Nanobody Binding to a Bacterial TDG/mug DNA Glycosylase

An aspartate, carrying its negative charge on a leucine-rich helix, is the most distinctive residue of this site on a bacterial TDG/mug family DNA glycosylase.

Target: MEARDEGMPVRGRTPRPSKEELEAARDKVVPDLVAEGLDVLFCGINPGLISGSLGHHFANPGTRFWPALHGSGLTPRRVWPDEEDLLLSLGLGITNVVARTTAQADELSREEITRGGQELRRKVLRWRPRWLAVLGITAYRDAFGEPKAKVGPQAATVGSTRVWLLPNPSGRNAHWQQGELTEEFARFRRAAGIPDRSAGTR

Starting nanobody: QVQLQESGGGLVQAGGSLRLSCKASGILSDYTVFTWYRQAPGKERELVALITNNGRKKTVDSVKGRFTISRDNVQNTVYLEMNNLKPEDTAVYYCNAKDVLLGAEYWGQGTQVTVSS

This is the structural model for those sequences.
């Protein structure tokens, strides 16, 4: 059998959808990456147009999510959006507060985020990850009704699932630089009891 | 140096069942994901189901409830149990192993499944 390399994007690069493909991605849903027995279920706000168009979480080339996972030791190497399923072997999953794709997260009403939080709770009770790591302070505050919540562990739980609040990994987040974001992901990794996977293969 | 060998394909009537096997030889880490893909004539290859070495599973909606992926860690074999087969399940089924830690990917040679109406 020939290697499945024809037509695949060059490593380290996400194919750029056309303007028409991006606009057609509005309201599409990217399937959750979930399973029972996860150590961490990461939760973004909602898919952006590139992610919705490509059907992969965090597919915008400007995202800091994948570098933060690697730099913090949550993954042993840089994982690319089209291989996101490999996260399951590491006990990591991905969902969103709101399932529908928009160009910008600020297009979502507070009411929509609140309803998304209710649905997120149902998902967490179903899949029972050890940790829910919510990626975005404002979205967490709205979705969970916690107007004063700050980065770090939260007192509230969802069933037996503990909650950690992380900054939004969008490249557009002016309040957090890559190194600071990576450091917060590493603090979370240590608190969750996950070994540094980047430290020592071979 | 990992080799994957599929078996269990064949011809079956609609509503029938088959069990595909994928035997792995060689060394794979604890971070290996085994995936069954299928490719029907004229269509792109598509993921059907995957399983990690820890037993975490994912199955696509089109076969959920009908197909079950499982693993025998002693025999180093991954199975796809296919029930209530339909003609649209006709395809070549491929076993794939991808090792996140080692960065290696391996493919089997494929096994034909044909579901007659």
């Amino acid at each position: 059998m020939e290697a499945r390399d024809e037509g695949m994007p060059v490593r380290g690069r996400t194919p750029r959808p056309s303007k028409e493909e991006l606009e057609a991605a509005r309201d599409k849903v990217v399937p959750d990456l979930v399973a029972e027995g996860l150590d961490v279920l990461f939760c973004g706000i909602n898919p952006g147009l590139i992610s919705g168009s490509l059907g992969h979480h965090f597919a915008n080339p400007g995202t800091r999510f994948w570098p933060a996972l690697h730099g913090s030791g949550l993954t042993p190497r840089r994982v690319w959006p089209d291989e996101e399923d490999l996260l399951l072997s590491l006990g990591l999953g991905i969902t969103n507060v709101v399932a529908r794709t928009t160009a910008q997260a600020d297009e979502l009403s507070r009411e929509e985020i609140t309803r998304g939080g209710q649905e997120l709770r149902r998902k967490v009770l179903r899949w029972r990850p050890r940790w829910l790591a919510v990626l975005g302070i404002t979205a967490y505050r709205d979705a969970f009704g916690e107007p004063k919540a700050k980065v770090g562990p939260q007192a509230a739980t969802v069933g037996s699932t503990r909650v950690w609040l992380l900054p939004n990994p969008s490249g557009r987040n002016a309040h957090w630089q890559q190194g600071e974001l990576t450091e917060e992901f590493a603090r979370f990794r240590r608190a969750a009891g996950i070994p540094d996977r980047s430290a020592g293969t071979r | 140096q990992v080799q994957l060998q599929e078996s269990g394909g064949g011809l079956v009537q609609a509503g029938g069942s088959l069990r595909l096997s994928c035997k792995a030889s060689g060394i794979l880490s604890d971070y290996t994901v085994f995936t069954w893909y299928r490719q029907a004539p004229g269509k792109e290859r598509e993921l059907v189901a995957l399983i990690t070495n820890n037993g975490r599973k994912k199955t696509v909606d089109s076969v959920k409830g009908r197909f079950t992926i499982s693993r025998d860690n002693v025999q180093n074999t991954v199975y796809l149990e296919m029930n209530n087969l339909k003609p649209e399940d006709t395809a070549v089924y491929y076993c794939n192993a991808k090792d996140v830690l080692l960065g290696a990917e391996y493919w089997g040679q494929g096994t034909q499944v044909t579901v007659s109406s």

Numbering is sequential along each chain and follows no antibody scheme. All structures and binding effects here were computed, and only experiments could confirm them.

At the start, the nanobody's Lys58 formed a salt bridge with that aspartate, Asp85, while its CDR loops covered the target's Leu86, Leu88 and Leu90. Each mutant was made from, and compared with, the best design so far.

1. T32V, in CDR1, came out behind in the prediction. Thr32 had no steady contact, and valine, similar in shape but lacking the hydroxyl, only grazed the target's Ser89. The binder's Lys98 lost its salt bridge to Glu83, though it also moved away from the like-charged Arg77, so the cost may have been indirect.

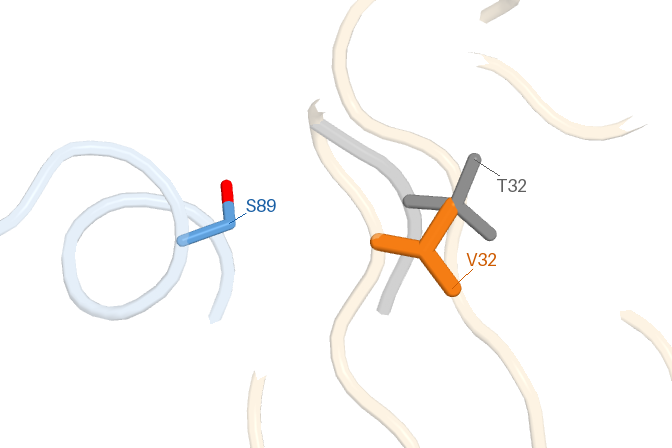
T32V beside Ser89, with the old side chain gray, the new one orange and target residues blue. The close-ups each come from a single predicted structure, whose polar contacts are dashed; the text counts only contacts that most of the models share.

2. L50Y, in CDR2, was predicted to bind far worse. Leu50 had rested against the target's Asp85, whereas the tyrosine mutant could not be placed reliably. A larger, rigid ring may not have fitted against the helix.

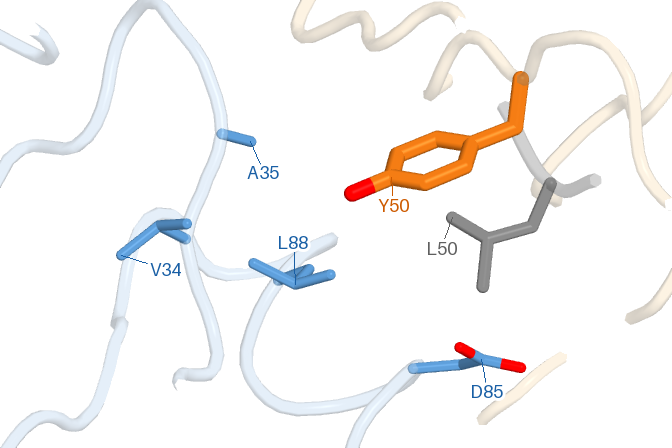
L50Y with the target's Val34, Ala35, Asp85 and Leu88.

3. V33M/R56F/K58G, spanning CDR1 and CDR2, ranked far lower. Val33 had touched the target's Leu86, Arg56 had hydrogen-bonded to the backbone of Gly37 and Leu88, and Lys58 had paired with Asp85. No dependable binding geometry emerged. Two positive side chains had been removed from beside an acidic surface, but no single replacement could be blamed.

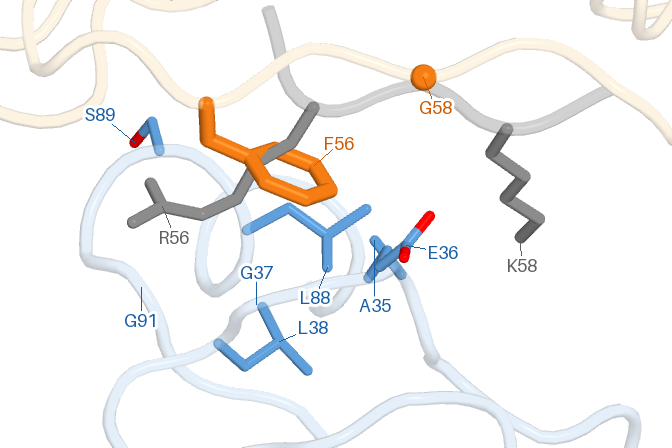
R56F/K58G near the target's Ala35 to Leu38, Leu88, Ser89 and Gly91.

4. L50F/R56K/K58A, all in CDR2, was predicted to weaken binding greatly. Its position on the target was uncertain. Lysine kept the charge of Arg56 without its branched set of hydrogen-bond donors, alanine could not pair with the target's Asp85, and phenylalanine put a ring at position 50. Any of these could have contributed.

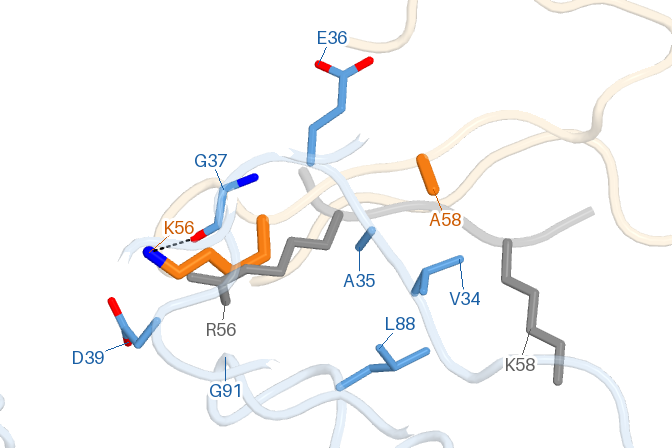
R56K/K58A near the target's Val34 to Gly37, Asp39, Leu88 and Gly91.

5. R56N/K98V/G103D, in CDR2 and CDR3, fell far behind in the prediction. Lys98 had touched the target's Leu86 and paired with Glu83, while Gly103 had brushed Arg77. No reliable complex was modelled. Losing two positive charges and adding a negative one plausibly suited this acidic region poorly.

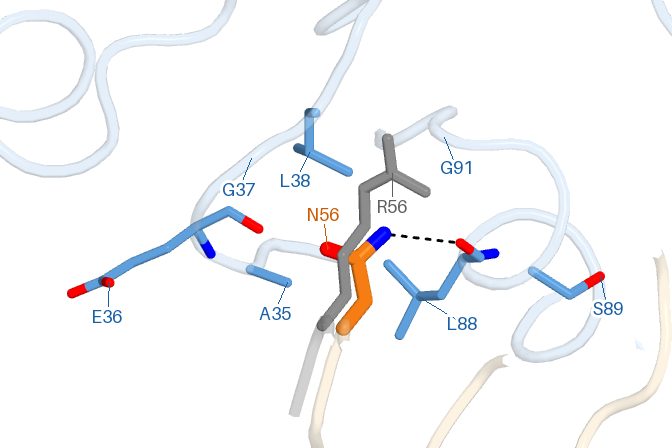
R56N near the target's Ala35 to Leu38, Leu88, Ser89 and Gly91.

6. K58V, in CDR2, was predicted to destabilize the complex severely. Short, uncharged valine could not reproduce the salt bridge to the target's Asp85, and the mutant found no convincing placement. As a lone replacement, it pointed to a need for lysine's reach, its charge or both.

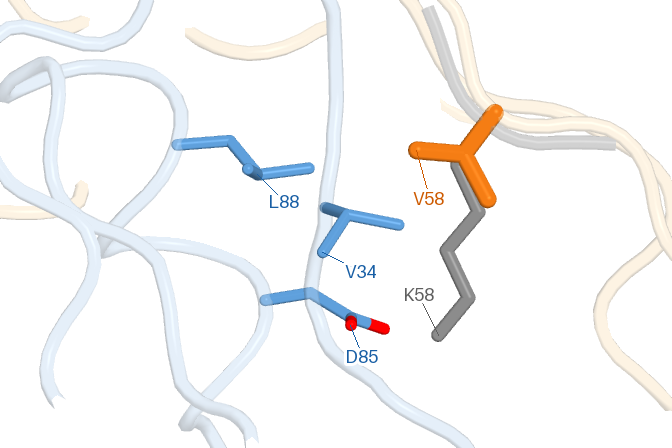
K58V laid onto the earlier design's pose, with the target's Val34, Asp85 and Leu88.

7. K57F, in CDR2, ranked higher and became the best design so far. Lysine and phenylalanine alike made only glancing contact with the target's Val34 and Ala35, so contacts did not explain the gain. The aromatic residue may have favored a useful local backbone shape.

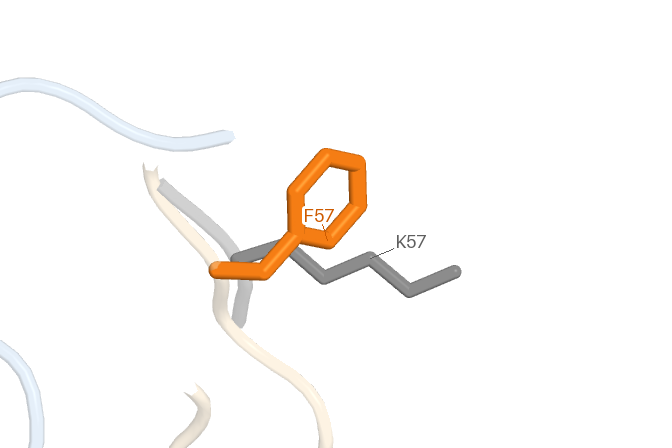
K57F, with no target residue close enough to be drawn.

8. V33L, in CDR1, ranked about level and was not kept. The longer side chain met the target's Asp85 instead of Leu86, and the nanobody shifted. Its Leu50 moved from Asp85 to Leu88, and its Arg56 gained a salt bridge with Asp39 while losing the hydrogen bond to Leu88. Lys58 lost its bridge to Asp85. These gains and losses apparently balanced.

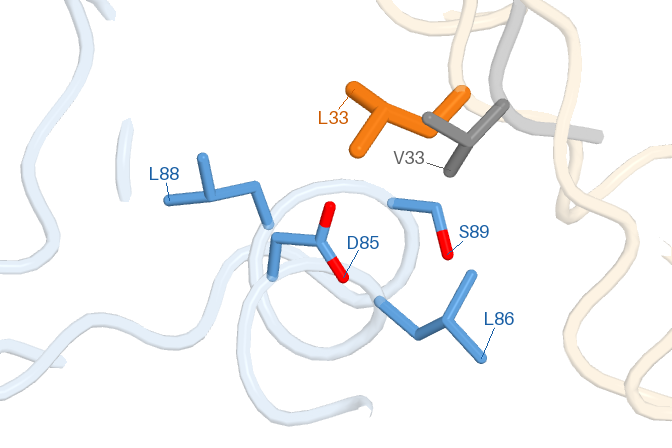
V33L with the target's Asp85, Leu86, Leu88 and Ser89.

9. R56I, in CDR2, left predicted binding essentially unchanged and was set aside. Isoleucine gave up arginine's hydrogen bonds but lay against the target's Gly37 and Gly91. In the shifted complex, the binder's Phe57 formed a backbone hydrogen bond with Glu36, and its Tyr31 traded Leu90 for Pro76 and Leu86. Arginine thus seemed dispensable when other contacts compensated.

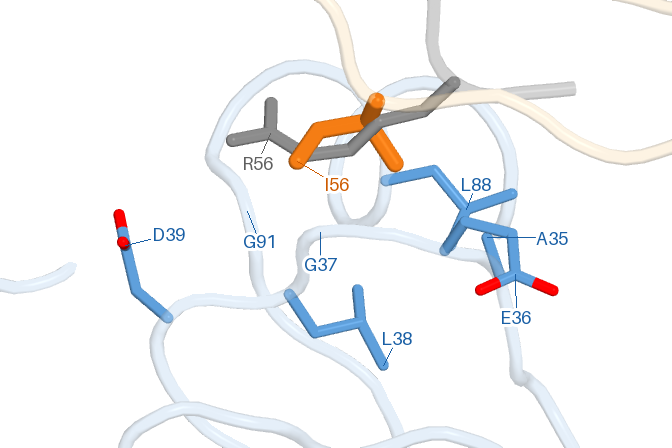
R56I near the target's Ala35 to Asp39, Leu88 and Gly91.

10. A104D, in CDR3, was predicted to bind worse. Neither residue touched the target steadily, but the nanobody moved, and its Val33 and Leu50 lost Leu86 and Asp85, respectively, while other contacts formed. The added negative charge may have acted at a distance or altered the loop.

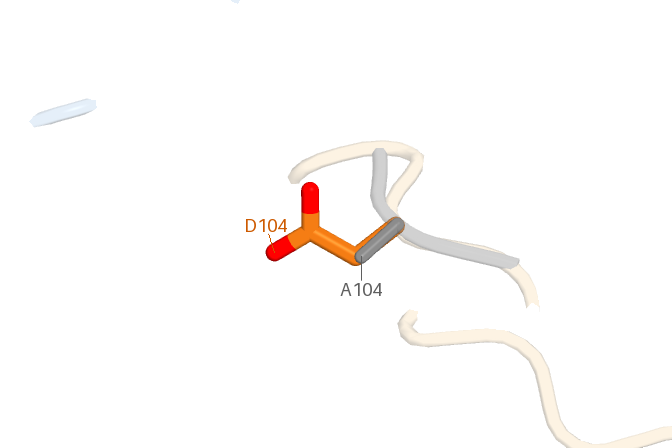
A104D with the old binder laid onto the new pose and no target residue near enough to draw.

11. K58M, in CDR2, ranked much lower. Methionine lost the salt bridge to the target's Asp85 and settled against Ala35 and Trp127 as the nanobody shifted. Since it nearly matches lysine in length, charge seemed to matter. That particular bridge was probably not the whole reason, because V33L had lost it without penalty.

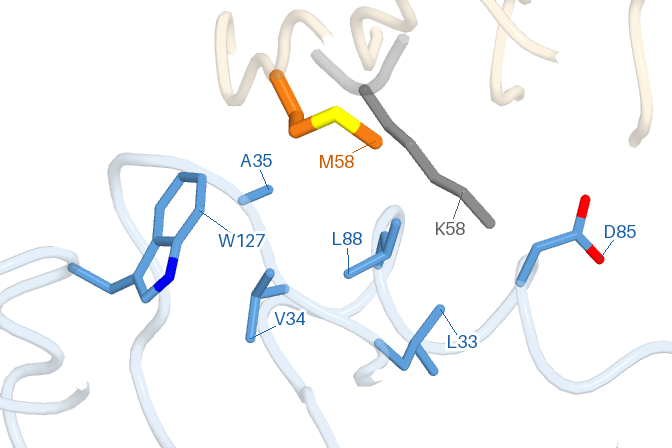
K58M with the target's Leu33, Val34, Ala35, Asp85, Leu88 and Trp127.

12. Y31F/F57M/L101G, one replacement in each CDR, came out far behind in the prediction. The nanobody shifted, with Phe31 keeping the contact to the target's Leu90 and adding a backbone hydrogen bond to Ser89. Met57 lost the light touch on Val34 and Ala35, and Gly101 lost leucine's contact with Pro76. Reduced nonpolar contact and a floppier CDR3 were plausible causes, though neither was isolated.

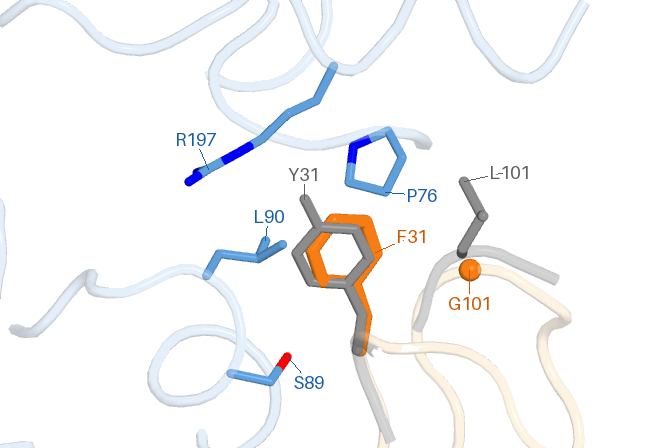
Y31F/L101G with the target's Pro76, Ser89, Leu90 and Arg197.

13. T32V/V33L/V100L, in CDR1 and CDR3, was predicted to strengthen binding and became the best design so far. Leu100 kept valine's contacts with the target's Leu86 and Leu90 and its backbone hydrogen bond to Arg77, and also reached Pro76. Val32 grazed Ser89, and Leu33 met Asp85. The nanobody shifted, bringing its Leu50 onto Leu88 and breaking the bridge from its Lys58 to Asp85. In earlier designs, T32V alone had ranked lower and V33L level, so better filling by Leu100 was an attractive explanation, but it was never tested alone.

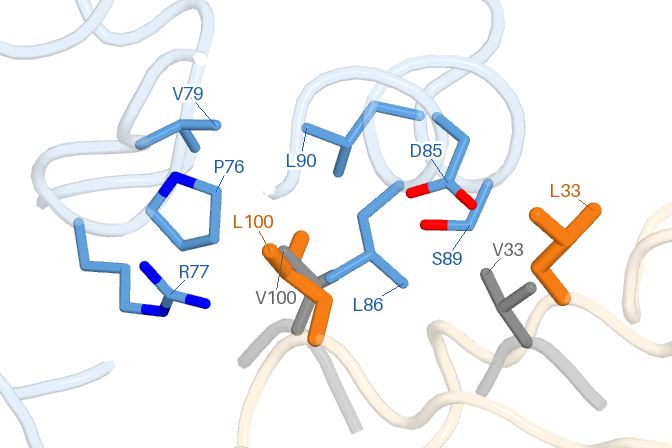
V100L/V33L with the target's Pro76, Arg77, Val79, Asp85, Leu86, Ser89 and Leu90.

14. L102A, in CDR3, came out ahead in the prediction and was carried forward. Neither side chain contacted the target steadily, leaving the gain unexplained by contacts. Trimming an unused hydrophobic group may have helped the loop settle.

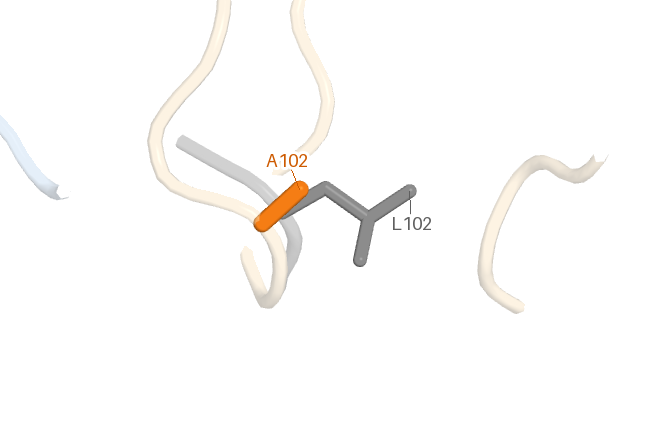
L102A, with no target residue within drawing range.

15. L50S, in CDR2, was predicted to weaken binding sharply. Leu50 had by then lain against the target's Leu88, and the small, polar serine gave no trustworthy complex. Together with the aromatic replacements, this suggested that position 50 needed a nonpolar side chain of about leucine's size.

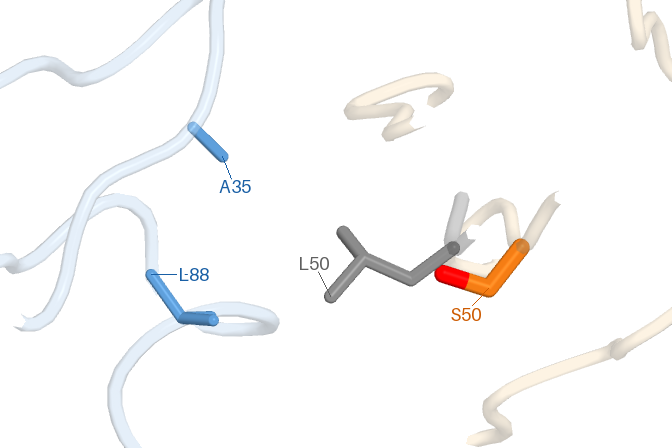
L50S with the target's Ala35 and Leu88.

The best design overall was mutant 14, carrying T32V/V33L/K57F/V100L/L102A. It ranked far higher than the start, and its interface was predicted with confidence.

Final nanobody: QVQLQESGGGLVQAGGSLRLSCKASGILSDYVLFTWYRQAPGKERELVALITNNGRFKTVDSVKGRFTISRDNVQNTVYLEMNNLKPEDTAVYYCNAKDLLAGAEYWGQGTQVTVSS

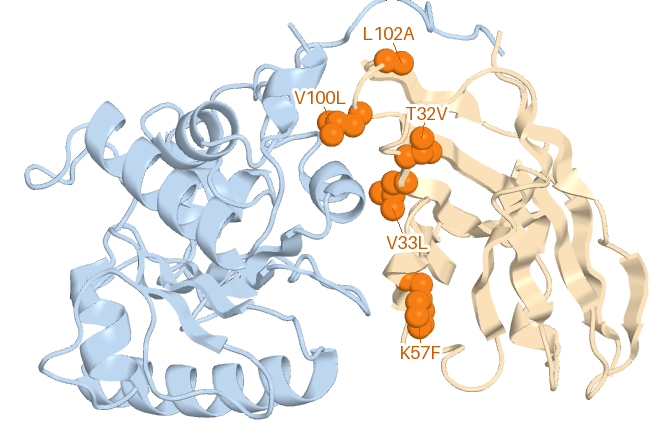
The final complex, with the target pale blue, the binder pale orange and side chains that differ from the start as orange spheres.

The predictions favored nonpolar cover over the target's leucines and Pro76. The binder's Tyr31 and Leu100 shared Pro76 and Leu90, Leu100 also met Leu86, Leu101 lay on Pro76, and Leu50 and Thr52 covered Leu88. Leu33 rested against Asp85.

Around this patch, the predictions favored positive side chains. In the final model, the binder's Lys98 paired with Asp85 and its Arg56 with Asp39, although isoleucine had been tolerated at 56. Lys58 remained the preferred residue, even though it now lay against the target's Val34, Ala35 and Trp127. Phenylalanine was favored at 57, where it met the target's Glu36, and alanine at 102.

The predictions argued against aromatic rings or serine at binder position 50, uncharged residues at 58 and aspartate at 104. They also cautioned, less directly, against stripping the side chains from Lys98 or Leu101.